Designing an antibody Fv against a Bacillus cereus group discoidin domain-containing protein

Target sequence: MKVSTNSEESSQVEDLASHAIDGNPDTLWHSKWSEQNQYPYSLTLEMDEMQTITQVAYLPRQDSEENGRILQYNIYTSVDGLTFEKVSSGTWENNSDKKTATFAPVSAKYVKLAVLNGVNGFASAAEVDILGY

Starting heavy and light chains, each numbered sequentially: VH: DVQLQESGPSLVKPSQTLSLTCSVTGDSVSKRFWSWIRKFPGNRLEYMGFVSYRGIGVYNPSLKSRISITRDTSKNQYYLDLNSVTTEDTATYYCANMNLVYWGQGTLVTVSA VL: DIVLTQSPATLSVTPGNSVSLSCRASQSIGTSLHWYQQKSHESPRLLIKYASTLESGIPSRFSGSGSGTDFTLSINSVETEDFGMYFCQQSIQQPFTFGGGTKLEIK

Predicted structure:
Amino acid sequence: MKVSTNSEESSQVEDLASHAIDGNPDTLWHSKWSEQNQYPYSLTLEMDEMQTITQVAYLPRQDSEENGRILQYNIYTSVDGLTFEKVSSGTWENNSDKKTATFAPVSAKYVKLAVLNGVNGFASAAEVDILGY
Amino acid sequence: DVQLQESGPSLVKPSQTLSLTCSVTGDSVSKRFWSWIRKFPGNRLEYMGFVSYRGIGVYNPSLKSRISITRDTSKNQYYLDLNSVTTEDTATYYCANMNLVYWGQGTLVTVSA
Amino acid sequence: DIVLTQSPATLSVTPGNSVSLSCRASQSIGTSLHWYQQKSHESPRLLIKYASTLESGIPSRFSGSGSGTDFTLSINSVETEDFGMYFCQQSIQQPFTFGGGTKLEIK
């Protein structure tokens, strides 16, 4: 699985988008904080092959910091990486508990987690997982 | 039980650099983002900027050419430097955490000939 | 920058009465709006976070509501300790900005 983003803090290797899919809750993706920036932010996950999916799971940062905890989101899917369709939208509570977005089964190769609001104007994720059949 | 306390001069002359220190107890300066805010006469609050957990300062564009926010993790302190001050920089200066929950007591800095 | 406009500028109230303070944003900020109290010679004190969540240790007579561009702080049965300045602040984007404040004073 591959990931890309429109915003990450790249001044050091510790906040890269790849940390959201590395299976390590102690690493994280963080949106760029070294410059002024604004929503939306996104992570786009490319699966190895087309899958039928039903859920995206989001694990917030597990350190003692709150910056970038996702509060408002959209989930998009795509078969070709070019045309994206929204399959879910919602809000999540401001805490470190694992969050989920569940939606009707869809066949996709790409999933985009779009962040419309987060703590202090940022976005961050310890893990983002795609679940399905 | 995070506590912050500002220190520095109360009087600065025009064209000089205003320099303030925030001393932090109950938390580590190296682990958080830390802010400076000021309140002008007439109760207008301005967010000045922050220093990141990597020691990089990020500033309000209105101040970016004059402001520096730095830290010393061995002293558990962070600092505000504001260059080329004028009487319009007279304000009460606060240090605070990024969430703006924990604030210092504030220090009035007057810029006067 | 996002401009927050507070009204009224001054609100005179007899203790025991209830009041509402308004904050209006120049663009949608979702629920990323926070309310602070500042009494004379004190630092700001967080009252309400994310439009409606009461901060720990704040009396239940304080409440907040709103989303998007229009927000309200309500104080039910104002007490003498409540007089002072009230500010709203947005956190949806940098730089953070504050409203111009509402002064709550005894009638």

Every structure and outcome here is a computed prediction, and none comes from measurement.

If heavy Phe33Trp were adopted, would it be worth keeping? Not especially; predicted binding barely changes, so the starting design remains the baseline. In CDR-H1, phenylalanine packs against target Trp33 and Phe122. The larger indole keeps Trp33 but trades Phe122 for Glu65 and Asn67, apparently an even exchange.

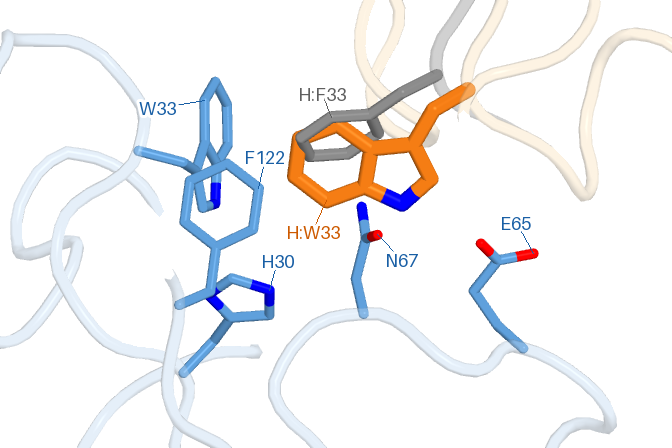
Heavy Phe33Trp near target Trp33, Glu65, Asn67 and Phe122, with the old side chain gray, the new one orange and target residues blue. Dashes in these pictures mark polar contacts in a single prediction; the text follows the consensus of the predictions, so the two can differ.

Does heavy Phe50Met leave binding intact? No, it severely impairs predicted binding and is dropped. This CDR-H2 phenylalanine rests against target Phe122, whereas methionine yields no reliable model of the complex. A rigid aromatic ring may give support that a flexible chain cannot, even a hydrophobic one.

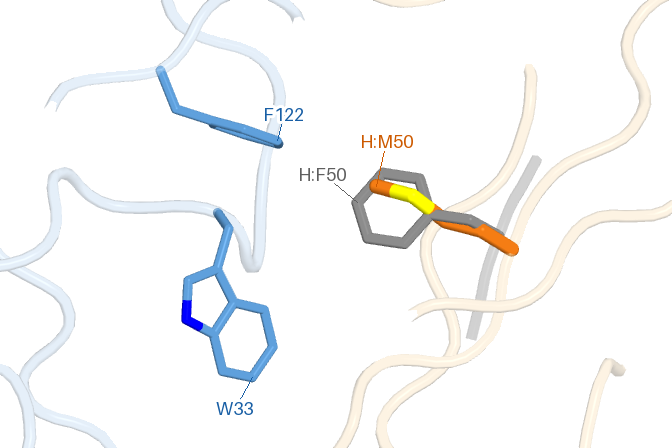
Heavy Phe50Met near target Trp33 and Phe122.

Can light Tyr50Asp be regarded as beneficial for engaging the target? No, it is predicted to be detrimental, and tyrosine stays. The CDR-L2 ring lies against Leu71 on a target strand, while aspartate finds no consistent partner. A short, charged side chain is probably a poor cover for leucine.

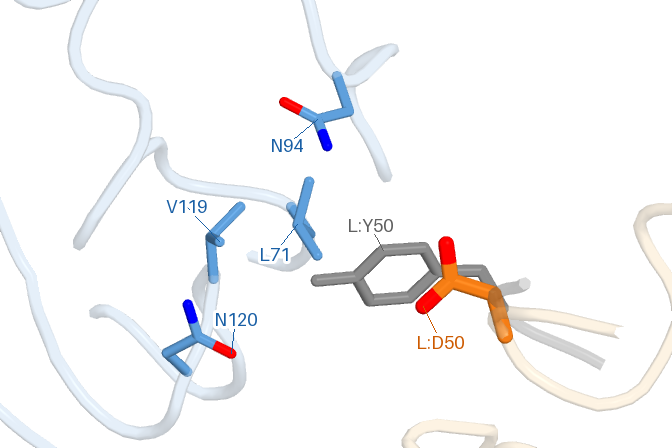
Light Tyr50Asp near target Leu71, Asn94, Val119 and Asn120.

Which way does affinity move with heavy Arg32Leu? It is predicted to stay about where it is, and the baseline stands. Arginine in CDR-H1 only grazes target Ser64 and Glu65. Leucine packs against Glu65, but a nonpolar group cannot hydrogen-bond to a carboxylate, which may be why the closer contact earns nothing.

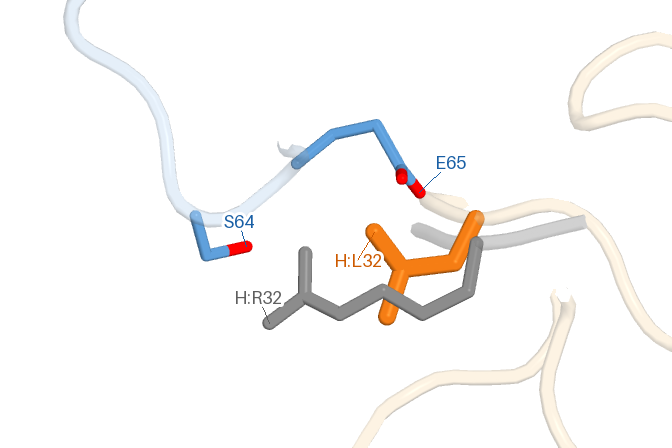
Heavy Arg32Leu near target Ser64 and Glu65.

How does light Ser91Tyr compare with the baseline? It is predicted to fall far short and is discarded. Ser91 in CDR-L3 forms a backbone-to-backbone hydrogen bond with target Gly121; with tyrosine, the binding arrangement becomes uncertain. Main chains that approach so closely probably leave little room for a bulky ring.

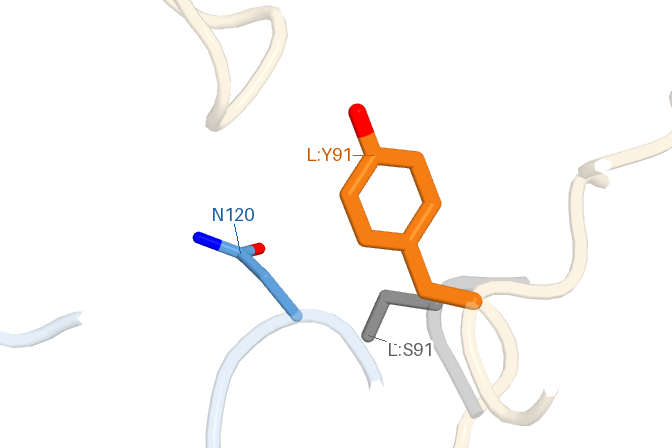
Light Ser91Tyr near target Asn120.

Would heavy Ser52Leu be worth keeping? No, predicted binding declines sharply. Both side chains touch target Trp33 from CDR-H2, but with leucine, heavy Arg54 and Ile56 lose their hold on that tryptophan and heavy Phe33 loses target Phe122. A new hydrogen bond from heavy Asn99 to target Glu66 does not compensate. The extra bulk seems to push neighbouring residues off the target.

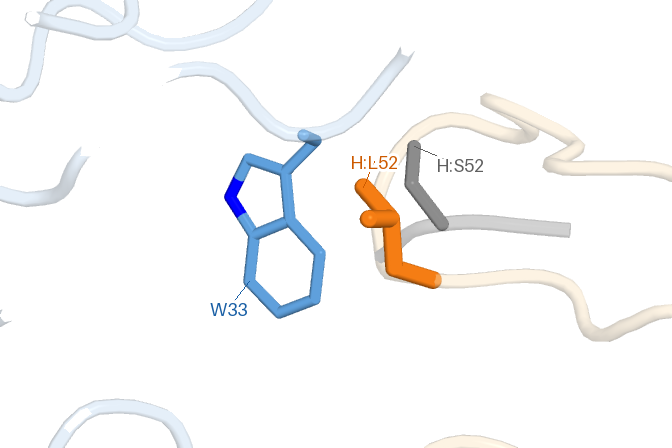
Heavy Ser52Leu near target Trp33.

Does binding survive heavy Ile56Tyr? Yes, it is essentially untouched in the prediction, so isoleucine stays. Tyrosine keeps this CDR-H2 position's contact with target Trp33 and adds Ser34. Meanwhile, heavy Phe33 shifts from target Phe122 to Glu65 and Asn67, and heavy Asn99 gains a hydrogen bond to target Glu66. There appears to be room for a ring here, but no net reward.

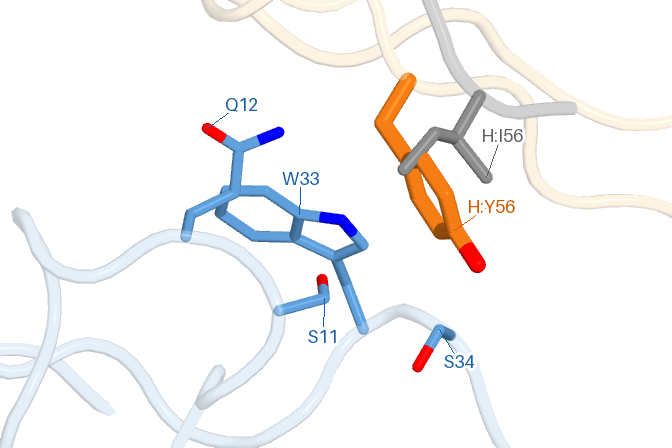
Heavy Ile56Tyr near target Ser11, Gln12, Trp33 and Ser34.

Can light Ile92Tyr be considered helpful? Yes, it is predicted to be beneficial, and this design becomes the baseline. Like isoleucine, tyrosine packs from CDR-L3 against target Tyr39 and Asn117, and it also hydrogen-bonds to the backbone of target Leu116. Elsewhere, light Gln93 gains a hydrogen bond to target Gln38, and heavy Arg32 settles against target Glu65. A broad ring with a polar tip plausibly suits this partly aromatic, partly polar patch.

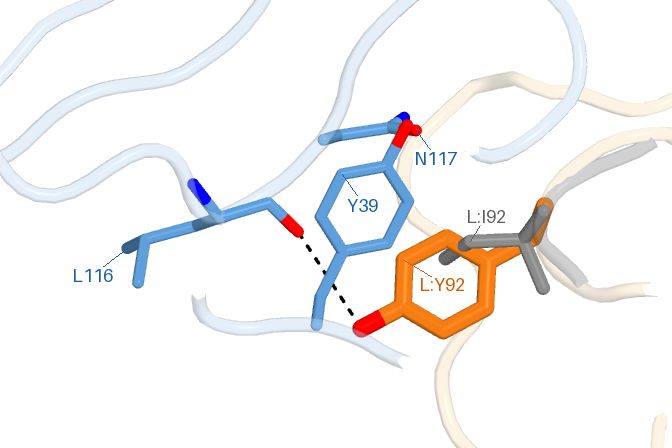
Light Ile92Tyr near target Tyr39, Leu116 and Asn117.

In which direction does light Phe96Val move affinity? Downward, by prediction, so phenylalanine is retained. Its ring in CDR-L3 packs against target Asn120, while valine makes no lasting contact, and heavy Arg32 also loses its packing against target Glu65. Valine is hydrophobic too, but probably too short to span the gap.

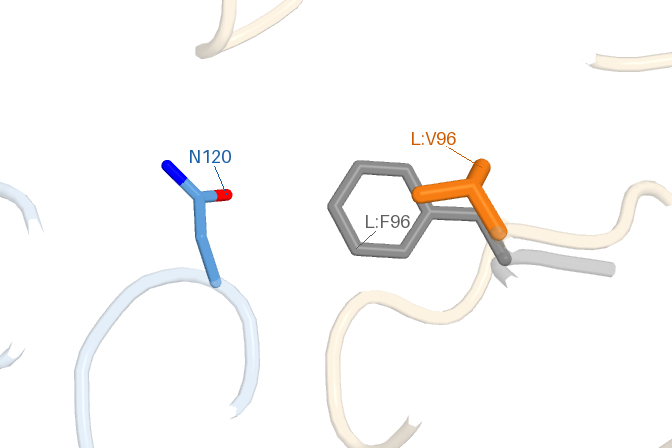
Light Phe96Val near target Asn120.

How does heavy Arg32Asn fare against the baseline? It is predicted to outperform it and is carried forward. In the current baseline, arginine packs against target Glu65 and forms a salt bridge with it. Asparagine keeps the packing and replaces the bridge with hydrogen bonds to target Glu65 and Asn67. Heavy Tyr53 also gains contact with target Trp33, and heavy Ile56 with target Gln12. Since leucine brought no gain earlier, the benefit probably comes from a compact amide that can hydrogen-bond, beyond simply removing arginine.

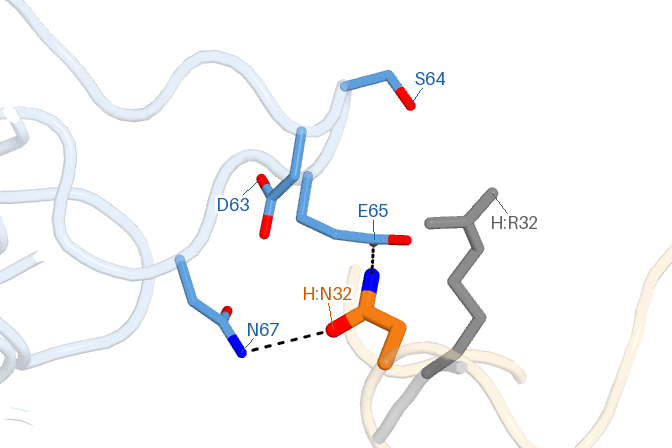
Heavy Arg32Asn near target Asp63, Ser64, Glu65 and Asn67.

If heavy Ser52Lys were adopted, would it earn its place? No, predicted binding drops steeply, and serine stays. Lysine still touches target Trp33 and adds a salt bridge to Asp15, while light Tyr92 and Gln94 gain backbone hydrogen bonds with target Asn37. However, heavy Tyr53 loses its hydrogen bond to target Asp15 and its packing on Trp33, and heavy Ile56 loses target Gln12. With leucine and lysine both faring so badly, size is the likely problem.

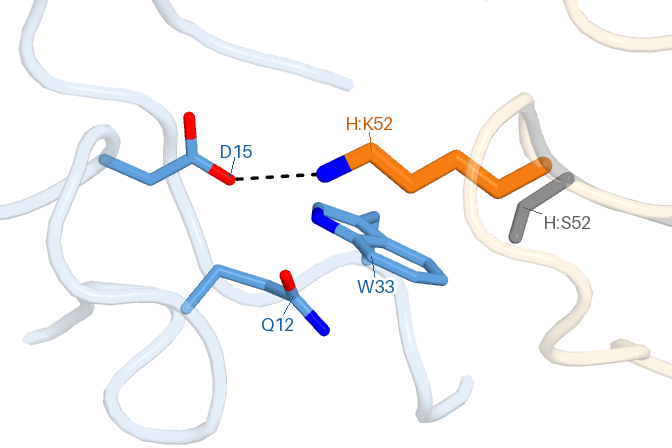
Heavy Ser52Lys near target Gln12, Asp15 and Trp33.

Does light Gly30Tyr leave binding intact? Yes, and it is predicted to improve it, so tyrosine joins the baseline. Glycine in CDR-L1 only brushes target Asn117, whereas tyrosine lies against Gln72, Leu116 and Asn117, all on target strands. The ring appears to cover unused surface without costing contacts elsewhere.

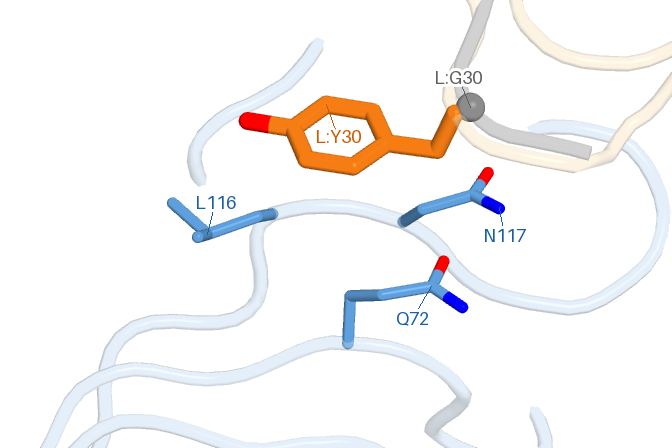
Light Gly30Tyr near target Gln72, Leu116 and Asn117.

Can light Tyr92Ile be regarded as beneficial? No, this reversal is predicted to be detrimental, and tyrosine is kept. Both residues pack against target Tyr39 and Asn117, but with isoleucine, light Gln93 loses its hydrogen bond to target Gln38, and light Gln94 loses one to the backbone of target Asn120. Tyrosine's own bond to target Leu116 is not evident in this baseline, so its advantage may lie in positioning the rest of CDR-L3.

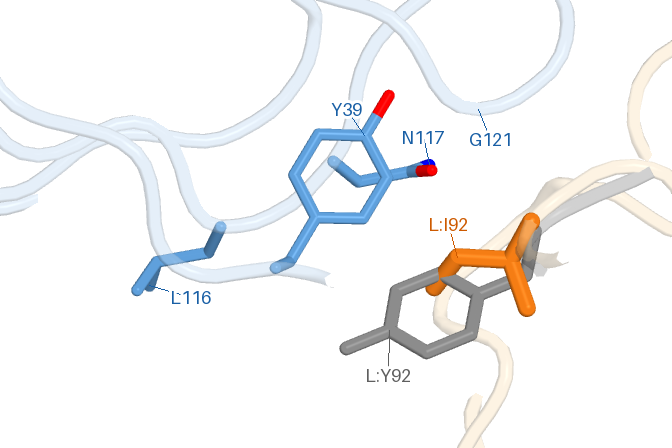
Light Tyr92Ile near target Tyr39, Leu116, Asn117 and Gly121.

Where does affinity go with light Tyr30Glu? The prediction is downward, and the baseline holds. Glutamate keeps target Asn117 but gives up Gln72 and Leu116, and light Gln94 loses its hydrogen bond to the backbone of target Asn120. Since both glycine and glutamate trail tyrosine, this uncharged patch seems to favor a broad ring.

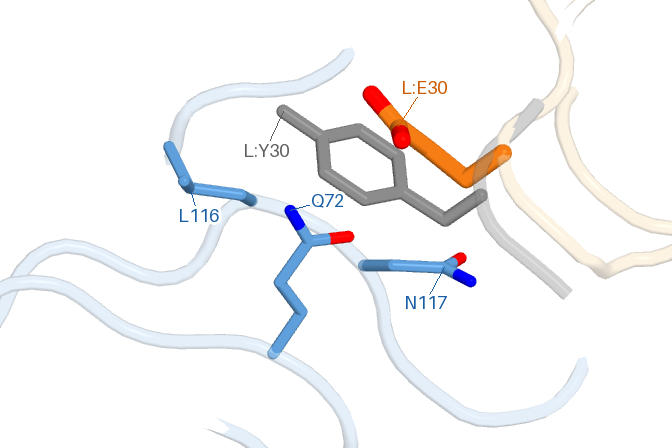
Light Tyr30Glu near target Gln72, Leu116 and Asn117.

How does heavy Asn99Arg measure up to the baseline? It is predicted to underperform and is set aside. Asparagine in CDR-H3 hydrogen-bonds to target Asn120; arginine instead packs against target Glu66 and forms a salt bridge with it. CDR-H2 contacts shift too: heavy Arg54 engages target Gln12 and Glu14, but it and heavy Tyr53 leave target Val13, and heavy Ile56 leaves Gln12. The new charge pairs apparently do not repay the lost contacts.

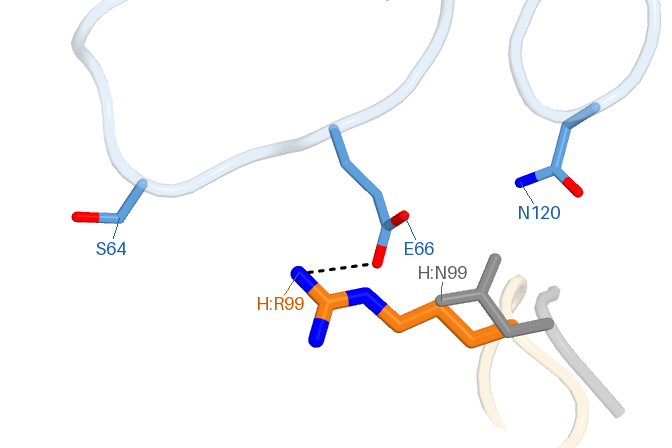
Heavy Asn99Arg near target Ser64, Glu66 and Asn120.

Would heavy Phe33Leu be worth adopting? No, predicted binding declines. Phenylalanine touches both target Trp33 and Phe122, while leucine reaches only Phe122. Heavy Arg54 gains target Gln12 but loses Trp33, heavy Tyr53 loses target Val13, and light Gln93 loses its bond to target Gln38. Tryptophan was tolerated here and kept contact with target Trp33, which suggests that an aromatic ring reaching that residue is what matters.

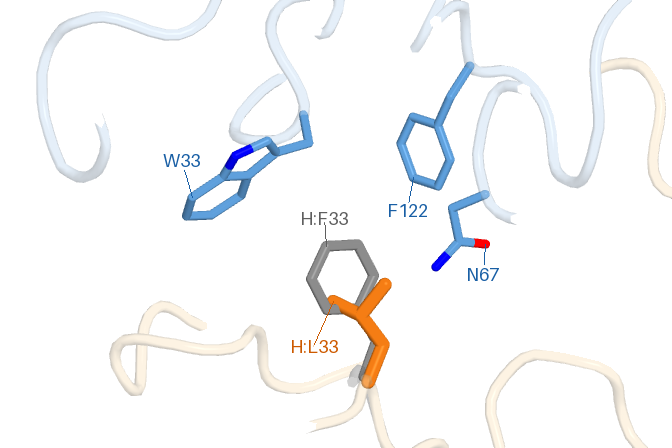
Heavy Phe33Leu near target Trp33, Asn67 and Phe122.

Does light Thr31Ser preserve binding? Yes, predicted binding is essentially unchanged, and threonine stays. In CDR-L1, threonine hydrogen-bonds to target Gln72, while serine only skims Gln72 and Asn117. That bond seems to contribute little.

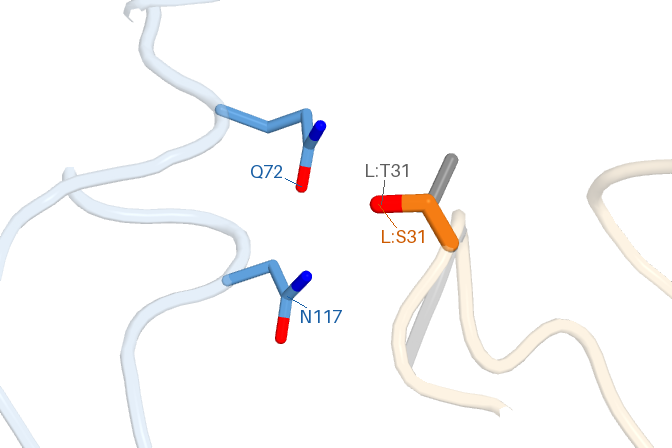
Light Thr31Ser near target Gln72 and Asn117.

The best design overall carries heavy Arg32Asn, light Gly30Tyr and light Ile92Tyr. It is predicted to bind far better than the starting design, and its interface is modelled with confidence.

Final sequences: VH: DVQLQESGPSLVKPSQTLSLTCSVTGDSVSKNFWSWIRKFPGNRLEYMGFVSYRGIGVYNPSLKSRISITRDTSKNQYYLDLNSVTTEDTATYYCANMNLVYWGQGTLVTVSA VL: DIVLTQSPATLSVTPGNSVSLSCRASQSIYTSLHWYQQKSHESPRLLIKYASTLESGIPSRFSGSGSGTDFTLSINSVETEDFGMYFCQQSYQQPFTFGGGTKLEIK

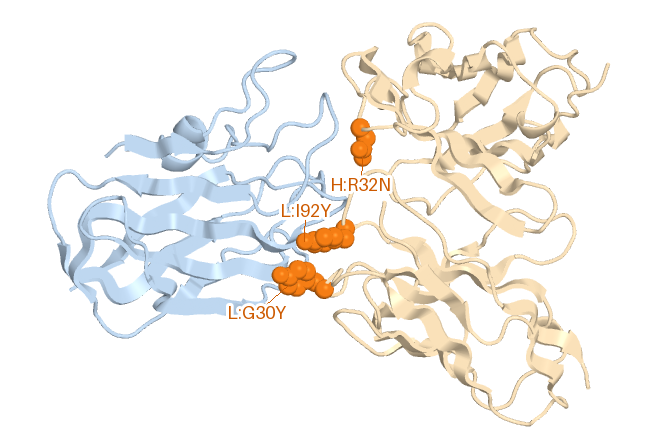
The whole final complex, with the target pale blue, the binder pale orange and side chains that differ from the start as orange spheres.

Against this target, the predictions favor aromatic side chains at several key sites. Heavy 33 suits a ring that reaches target Trp33, and heavy Phe50 is best retained, although its contact with target Phe122 is not evident in the final model. Light Tyr50 covers target Leu71, and light Phe96 meets target Asn120. Tyrosines at light 30 and 92 flank target Asn117, one extending to Gln72 and Leu116, the other to Tyr39.

Elsewhere, the predictions favor compact polar residues: serine at heavy 52 beside target Trp33, serine at light 91 by target Gly121, and asparagines at heavy 32 and 99 to hydrogen-bond with target Glu65 and Asn120. Heavy 56 and light 31 tolerate the alternatives tried. The models argue against adding bulk at the two serines, replacing the key rings with aliphatic or acidic side chains, and pursuing salt bridges at the expense of existing packing and hydrogen bonds.